A minibinder against a bacterial DUF6036 domain-containing protein

The surface covered by the binder ran along a short strand of the target and the loop that follows it, crossed onto neighboring helices, and took in a second exposed loop. It offered a mixture of aliphatic side chains, basic residues and backbone groups free to form hydrogen bonds. The binder was a helical protein of 73 residues. All structures were computed, and every effect on binding was inferred from those models, with nothing measured.

Target sequence: MLSRDDIRRALVALADELADMSTRCEIVVVGGAAVVLLYGAREATKDVDALILSRIDPALVRKAVQRVADSLGLPDDWLNDAAKGYVHGLALGEVLVDEPALLVRALAPHQLLAMKLSAWRDDVDIDDARLLLAKLSADRDEVWRLVEPHLVPGREMKAYYAFCDLWEAEHGSA

Starting binder sequence: ALEYLREHGNVQAYQFWLHFEDEIEEIIQTSGSTEEAEEKVRALFKKHQKEMYGGIADNFEEVLEQIKEQVRQ

Structure prediction before any mutation:
């Protein structure tokens, strides 16, 4: 499990490895790692789900990720793109790391919420969704309007029912 | 196309177009039909599908849709 400090240390190490390769990369962090880094609401996450937004040879990034894993004693896949199928459109949020060779942003909170609603798998997804909903500080219709464009095609109905359940749990049946 | 895919498409489609932008532009400029362009882009995708972080198979159709729009112009 990776704490906020573990993730930041790994991302800075990744920036150093990319610099040694004379390359620069922009990535966006999504999923649980984004929630941990942005809010600290939970102590740790399993890995760092991230997406490369730069035109770069993926083999160089995989090599840098592997070098960080070896250096810090992390799993080979500590940084991965397993959540990529849940990312529709890109709403970029806060800058998390700004190194010469690596710019890291979090995905915007409304898109992180859209991804949680599309997946809606377990108590961690539900807890993260509650936090994200609170951070948006908007009424029901505005939240749904922000979320809807980022839902996974084919999961809109599941996500809508999840949103209704989430909203009711946080605000009551009205 | 890149701006459209970034804003409205699946991120894998954006990543594929960004990574192979030069090749896709050449295919668009040299193809005589939408069908020819689609076949060449499918071949490009199959040749390189393991180079992306975890593959891109499920999101290829959005790339094809953008190809169709550009060839028609």
């Amino acid at each position: 499990m990776l704490s906020r400090d573990d993730i930041r240390r790994a991302l800075v190490a990744l920036a150093d490895e990319l610099a040694d390769m004379s390359t620069r990369c922009e990535i966006v962090v999504v999923g649980g790692a984004a929630v941990v880094l942005l809010y600290g609401a939970r102590e740790a996450t399993k890995d760092v789900d991230a997406l490369i937004l730069s035109r770069i040879d993926p083999a160089l990034v995989r090599k840098a990720v592997q070098r960080v894993a070896d250096s810090l004693g992390l799993p080979d896949d500590w940084l991965n793109d397993a959540a990529k199928g849940y990312v529709h459109g890109l709403a970029l949020g806060e800058v998390l790391v700004d190194e010469p060779a690596l710019l890291v942003r979090a995905l915007a909170p409304h898109q992180l919420l859209a991804m949680k609603l599309s997946a809606w798998r377990d108590d961690v997804d539900i807890d993260d969704a509650r936090l994200l909903l609170a951070k948006l500080s908007a009424d029901r219709d505005e939240v749904w309007r922000l979320v809807e464009p980022h839902l996974v095609p084919g999961r809109e109905m599941k996500a809508y029912y999840a949103f209704c359940d989430l909203w009711e749990a946080e605000h009551g049946s009205a | 196309a890149l701006e459209y895919l970034r804003e409205h498409g699946n991120v894998q489609a954006y990543q594929f177009w960004l990574h192979f932008e030069d090749e896709i532009e050449e295919i668009i400029q040299t193809s005589g039909s939408t069908e020819e362009a689609e076949e060449k882009v499918r071949a490009l995708f199959k040749k390189h599908q393991k180079e992306m972080y975890g593959g891109i198979a499920d999101n290829f159709e959005e790339v094809l849709e953008q190809i169709k729009e550009q060839v028609r112009q």

In the starting model, the end of the binder's first helix and the following turn lay along target H88, G89 and L90. Its second helix ran from target L51, K84 and V87 toward the stretch from I52 to P58. The end of its third helix and the next loop met target P58, R62, L79, N80 and K84. Each design was compared with the parent sequence, meaning the best one found up to that point.

Design 1. The variant carrying Q12Y, Y53G and G54F showed a predicted loss of affinity. In the parent, binder Q12 in the second helix had rested against target K84, binder Y53 at the end of the third helix had lain against target R62, L79 and N80, and the backbone of binder G54 had hydrogen-bonded to target K84. The variant could not be placed reliably, so its contacts were unknown. Removing an aromatic ring and filling a glycine site could both have been costly, but no single swap could be blamed.

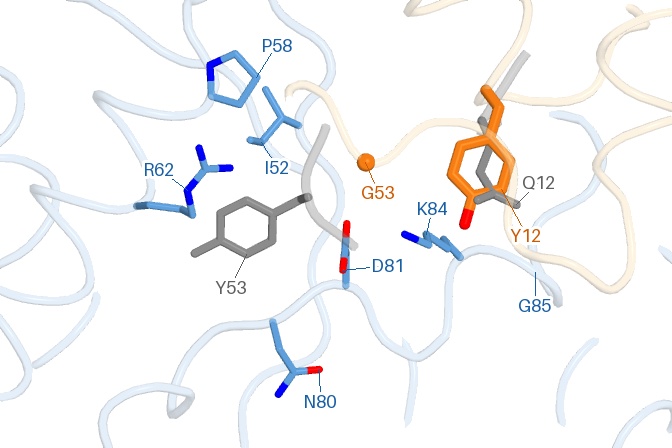
Y53G and Q12Y near target R62, N80 and K84, with the variant laid onto the earlier pose, old side chains in gray, new ones in orange and target residues in blue. In every panel, a dashed line is a polar contact in that particular model; the text counts only contacts that most of the models share.

Design 2. With E7L, Q12R and E62D swapped in, the binder was predicted to be weaker. Binder E7 in the first helix had only grazed target G89 and L90, and binder E62 in the fourth had made no lasting contact. Arginine at position 12 would have brought a positive charge beside target K84, a possible source of repulsion, although no dependable model of the complex emerged to test that idea.

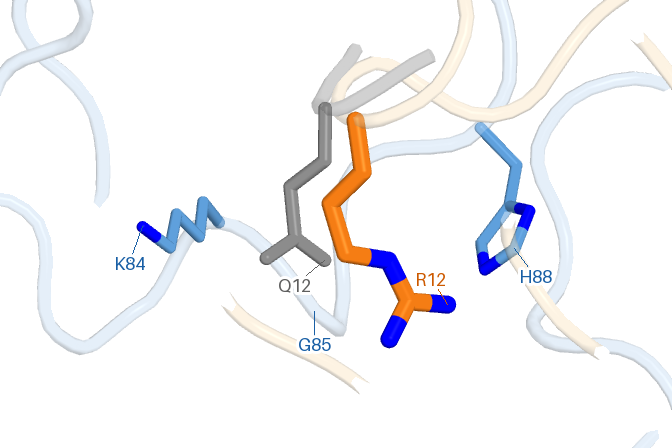
Q12R with target K84, G85 and H88.

Design 3. Y14I weakened predicted binding. The tyrosine, in the binder's second helix, had lain against target L90, and with isoleucine the binder's position became uncertain. Since this swap stood alone, it suggested that hydrophobic character was not enough here. A short, branched side chain probably could not cover the leucine as the ring had.

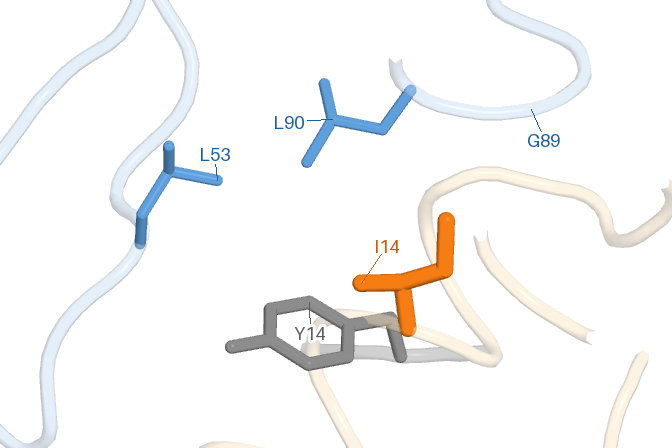
Y14I with target L53, G89 and L90.

Design 4. Applied to the parent sequence, R6L, L18Y and Y53P disfavored binding in the prediction. Binder R6 had met target L90 through both its side chain and a backbone hydrogen bond, binder L18 had sat against target S54 and R55, and binder Y53 had covered the patch around target R62. No trustworthy arrangement was found for the variant. Proline lacks an amide hydrogen and may have distorted the helix end, but all three anchoring points had changed at once.

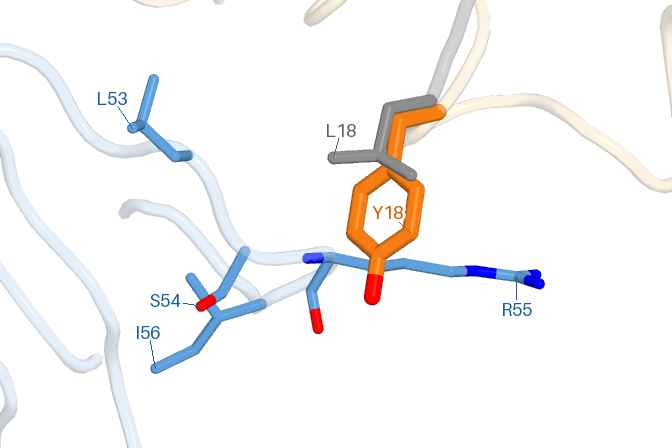
L18Y with target L53, S54, R55 and I56, the variant laid onto the earlier pose.

Design 5. The combination of Y14R, E51A and E62Q gave a predicted drop in affinity. It replaced the ring beside target L90 with a charged side chain and removed two acids from the binder. Binder E51, in the third helix, had bonded to target R62 through its backbone, which alanine could in principle also do. The binding mode was unresolved, and loss of the tyrosine was a plausible but unisolated cause.

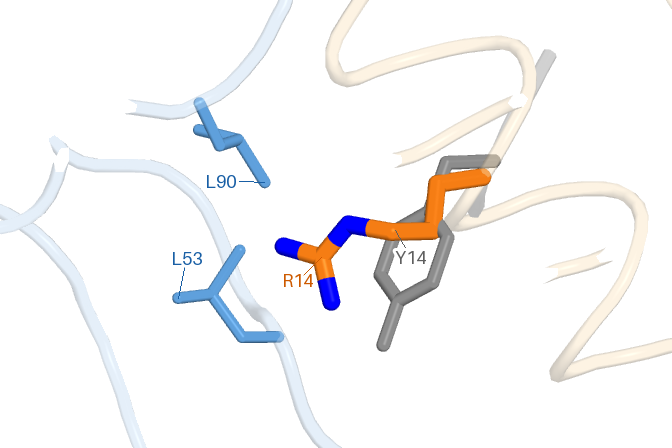
Y14R with target L53 and L90, the variant laid onto the earlier pose.

Design 6. Swapping in Y14D left a binder that was expected to be weaker, again without a well-defined complex. Aspartate is short and charged, and offers little nonpolar surface to target L90. Together with the isoleucine and arginine designs, this pointed to a preference for a broad aromatic face at binder position 14.

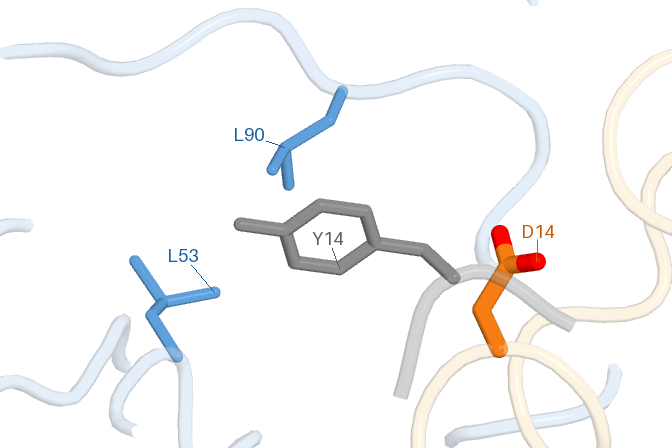
Y14D with target L53 and L90.

Design 7. M52E improved predicted binding. The methionine, in the binder's third helix, had rested on target P58, whereas the glutamate only brushed target P58, R62 and D81. The backbone hydrogen bond from binder E51 to target R62 also disappeared. An acid near that arginine may have been electrostatically helpful, but the modelled contacts did not account for the gain. M52E was carried forward.

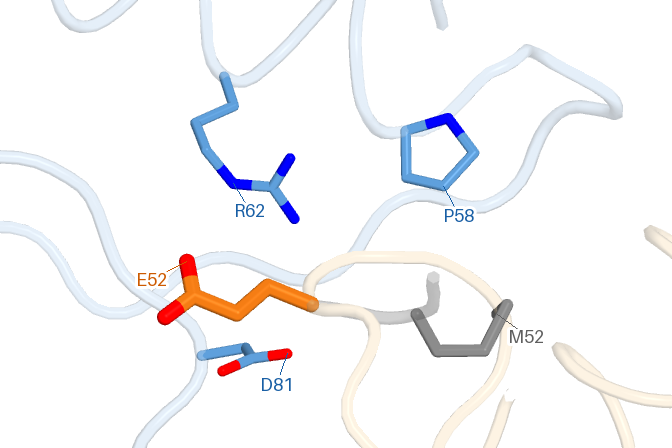
M52E with target P58, R62 and D81.

Design 8. Introduced into the new parent sequence, Q12M and L18Q strongly disfavored binding in the model. Both positions lay in the binder's second helix, where Q12 had contacted target K84 and L18 had contacted target S54 and R55. The swaps made a polar site nonpolar and a nonpolar site polar. The complex could no longer be modelled with assurance, and their separate effects remained unknown.

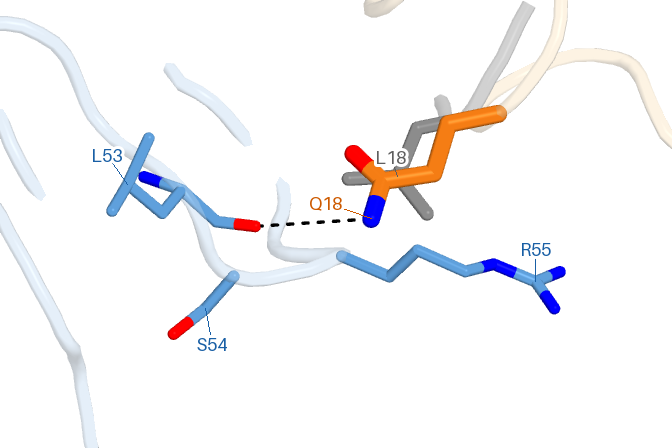
L18Q with target L53, S54 and R55.

Design 9. The variant with G9A, V11I and H19F showed a predicted gain in affinity. Binder A9, in the turn, kept the backbone hydrogen bond to target G89. Binder I11 kept valine's contacts with target L51, K84, V87 and L90, including the backbone bond to V87. In the second helix, binder H19 had been only loosely associated with target R55, I56 and P58, whereas phenylalanine settled against target I52 and P58, nonpolar partners suited to its ring. Binder N10 also gained hydrogen bonds to the backbone of target K84, G85 and V87. The credit could not be divided, and all three swaps entered the parent sequence.

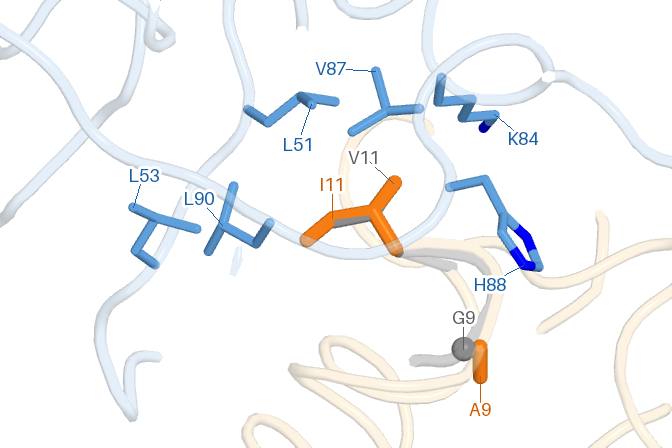
V11I and G9A with target L51, K84, V87, H88 and L90.

Design 10. With I11L and G55E swapped in, the binder was predicted to be much weaker, and it found no convincing position on the target. Binder I11 had occupied the cluster of target L51, K84, V87 and L90, while the loop residue G55 had lightly touched target K84. Leucine branches farther from the backbone and may have fitted the cluster poorly. Equally, the binder's loop may have needed the flexibility of glycine.

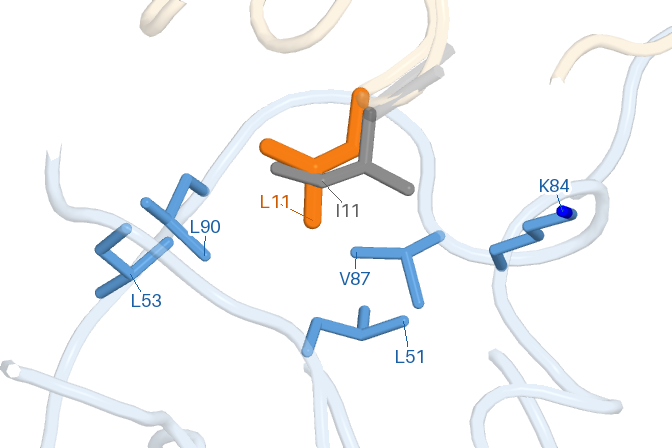
I11L with target L51, L53, K84, V87 and L90.

Design 11. I11V together with A57D improved predicted binding. The restored valine made the same contacts as isoleucine, so both β-branched residues appeared to fit. Binder A57, in the loop after the third helix, had no persistent partner, whereas aspartate came just within reach of target K84, whose charge it complemented. Binder Y14 also regained its contact with target L90. Either swap could have contributed, and both were kept.

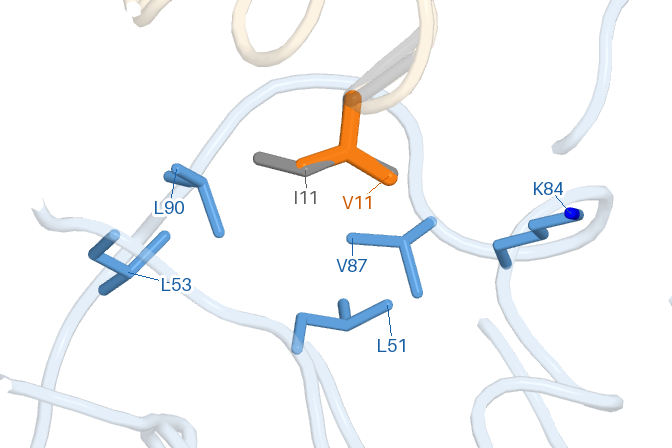
I11V with target L51, L53, K84, V87 and L90.

Design 12. Applied alone to the parent sequence, G55D was computed to disfavor binding. The backbone of binder G55 had by then formed a hydrogen bond to target K84, but aspartate made no stable contact, and binder N10 lost its bond to the K84 backbone. An acid near this lysine was therefore not automatically useful. As may also have happened with G55E, a side chain probably disturbed a loop shape that glycine allowed.

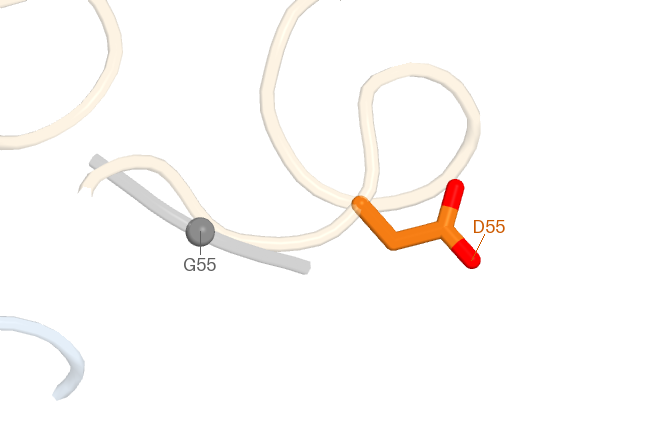
G55D, with the old binder laid onto the new pose and no target residue near enough to be drawn.

Design 13. The variant bearing R6I, H8T and E52Q suffered a large predicted loss of affinity. In the parent's first helix, R6 had contacted and hydrogen-bonded to target L90, and the backbone of H8 had bonded to target H88. Binder E52 had formed a salt bridge with target R62, which neutral glutamine could not reproduce. Two β-branched residues may also have destabilized the helix end. With no credible complex to inspect, these explanations could not be separated.

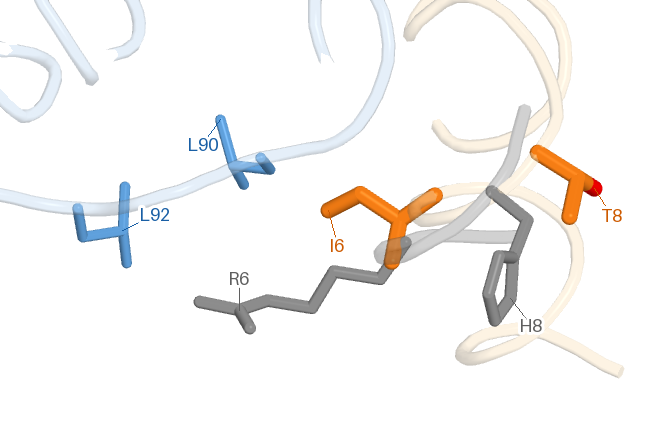
R6I and H8T with target L90 and L92.

Design 14. Swapping in A43K gave a binder predicted to bind about as well as the parent sequence. Neither alanine nor lysine at this position in the third helix engaged the target consistently, which fitted the lack of effect. The swap was not retained.

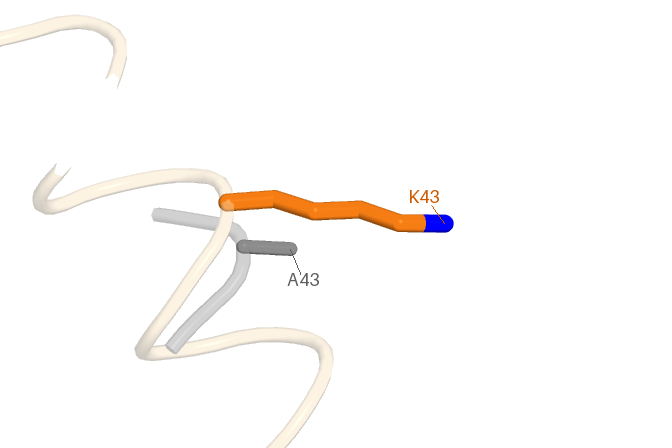
A43K, with no target residue near enough to be drawn.

Design 15. N59T weakened predicted binding. Binder N59, in the loop before the fourth helix, had made glancing contact with target G85, and threonine made none that persisted. So small a change in contacts hardly explained the result. Asparagine adopts turn conformations more readily than threonine, so the cost may have arisen within the binder.

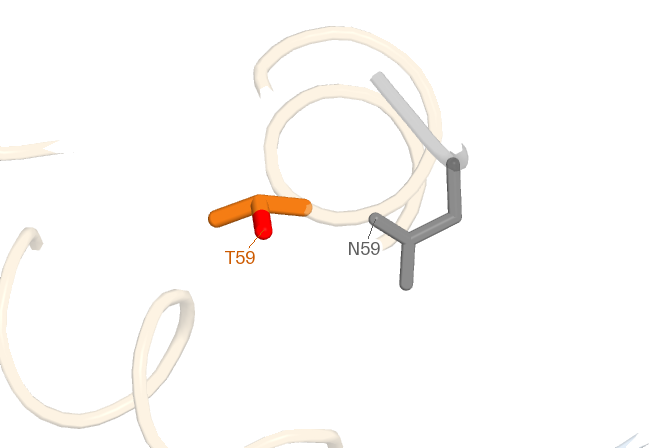
N59T, with the old binder laid onto the new pose and no target residue near enough to be drawn.

Design 16. Made in the parent sequence, E52Y disfavored modelled binding. The salt bridge to target R62 gave way to contact with target P58 and a hydrogen bond from the tyrosine's backbone to target K84, while binder N10 lost its bond to the K84 backbone. The rigid ring reached the proline but apparently did so at the expense of any link to the arginine.

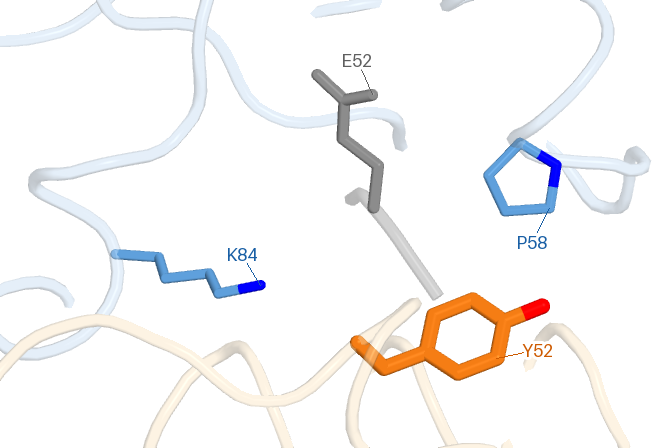
E52Y with target P58 and K84, the old binder laid onto the new pose.

Design 17. The F20K variant showed a predicted gain in affinity. Neither residue at this position in the second helix contacted the target steadily, so the effect was presumably indirect. Binder E52 now rested against target P58 and binder Y53 against target K84. However, E52 also approached the like charge of the target's D57, and binder N10 lost its bond to the K84 backbone, which showed that this bond alone did not decide outcomes. These mixed changes left the gain largely unexplained. F20K joined the parent sequence.

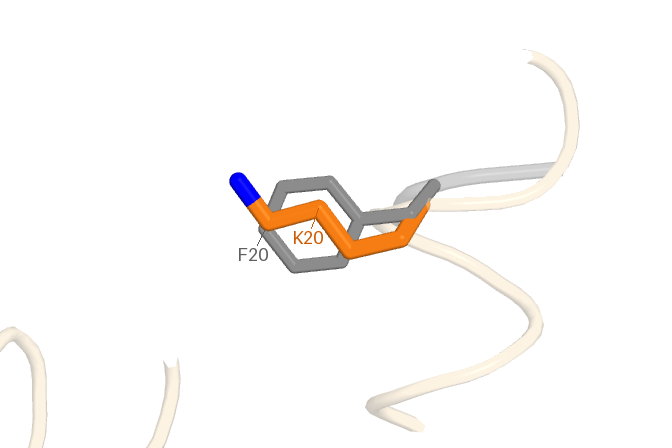
F20K, with no target residue near enough to be drawn.

Design 18. With E52M swapped in, the binder was predicted to be stronger. Glutamate had touched target P58 and paired with target R62, but had also sat close to the target's D57. Methionine kept the proline contact, bonded to R62 through its backbone and removed the opposition of like charges. Binder N10 recovered its bond to the K84 backbone, and binder F19 shifted from target P58 toward S54 and R55. Because the opposite swap had been favored in design 7, the preference here probably depended on the surrounding sequence and on how the helix sat. E52M was kept.

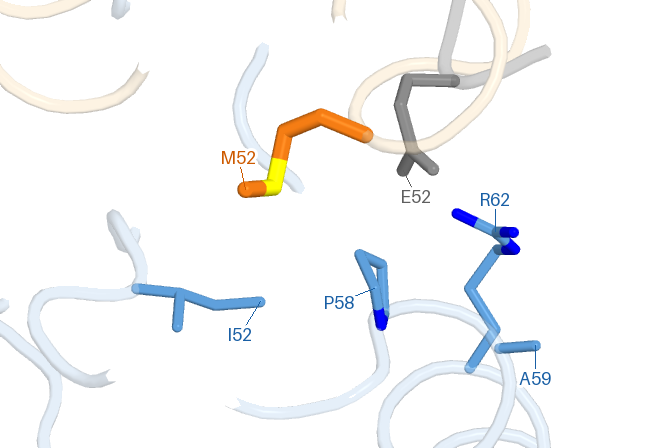
E52M with target I52, P58, A59 and R62.

Design 18 was the best overall, with a confidently modelled interface and much stronger predicted binding than the starting binder. Positions 11 and 52 had returned to their original residues, leaving G9A, H19F, F20K and A57D as the net swaps.

Final binder sequence: ALEYLREHANVQAYQFWLFKEDEIEEIIQTSGSTEEAEEKVRALFKKHQKEMYGGIDDNFEEVLEQIKEQVRQ

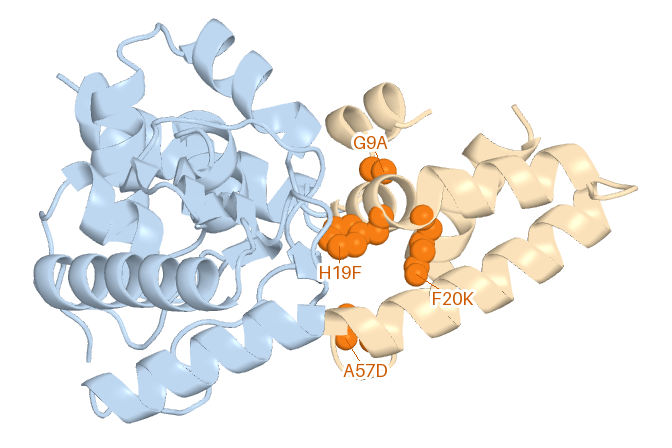
The final complex, with the target in pale blue, the binder in pale orange and the side chains that differ from the start as orange spheres.

The predictions favored a binder that combined backbone hydrogen bonds with closely fitted nonpolar contacts. In the final model, binder R6, A9 and V11 paired with the backbone of target L90, G89 and V87, and the amide of binder N10 bonded to the backbone of target K84 and G85. A β-branched residue at binder position 11 suited the cluster around target L51 and V87, and tyrosine at position 14 suited target L90. Along target I52 to I56, the model placed a hydrogen-bonding glutamine at binder position 15, leucine at 18 and phenylalanine at 19.

Around the target's basic residues, the favored design paired binder E21 with R55 and binder D57 with K84, while binder Q12 and Y53 also lay against K84. At position 52, a flexible side chain that maintained a link to target R62 was preferred, with methionine ahead once the acidic D57 of the target was close. Lysine was preferred to phenylalanine at position 20, away from the interface. The clearest swaps to avoid, according to the predictions, were isoleucine or aspartate at binder position 14, tyrosine at 52, aspartate at 55 and threonine at 59. Replacements at positions 6, 12, 18 and 53 also accompanied predicted losses, though only in combination with other swaps.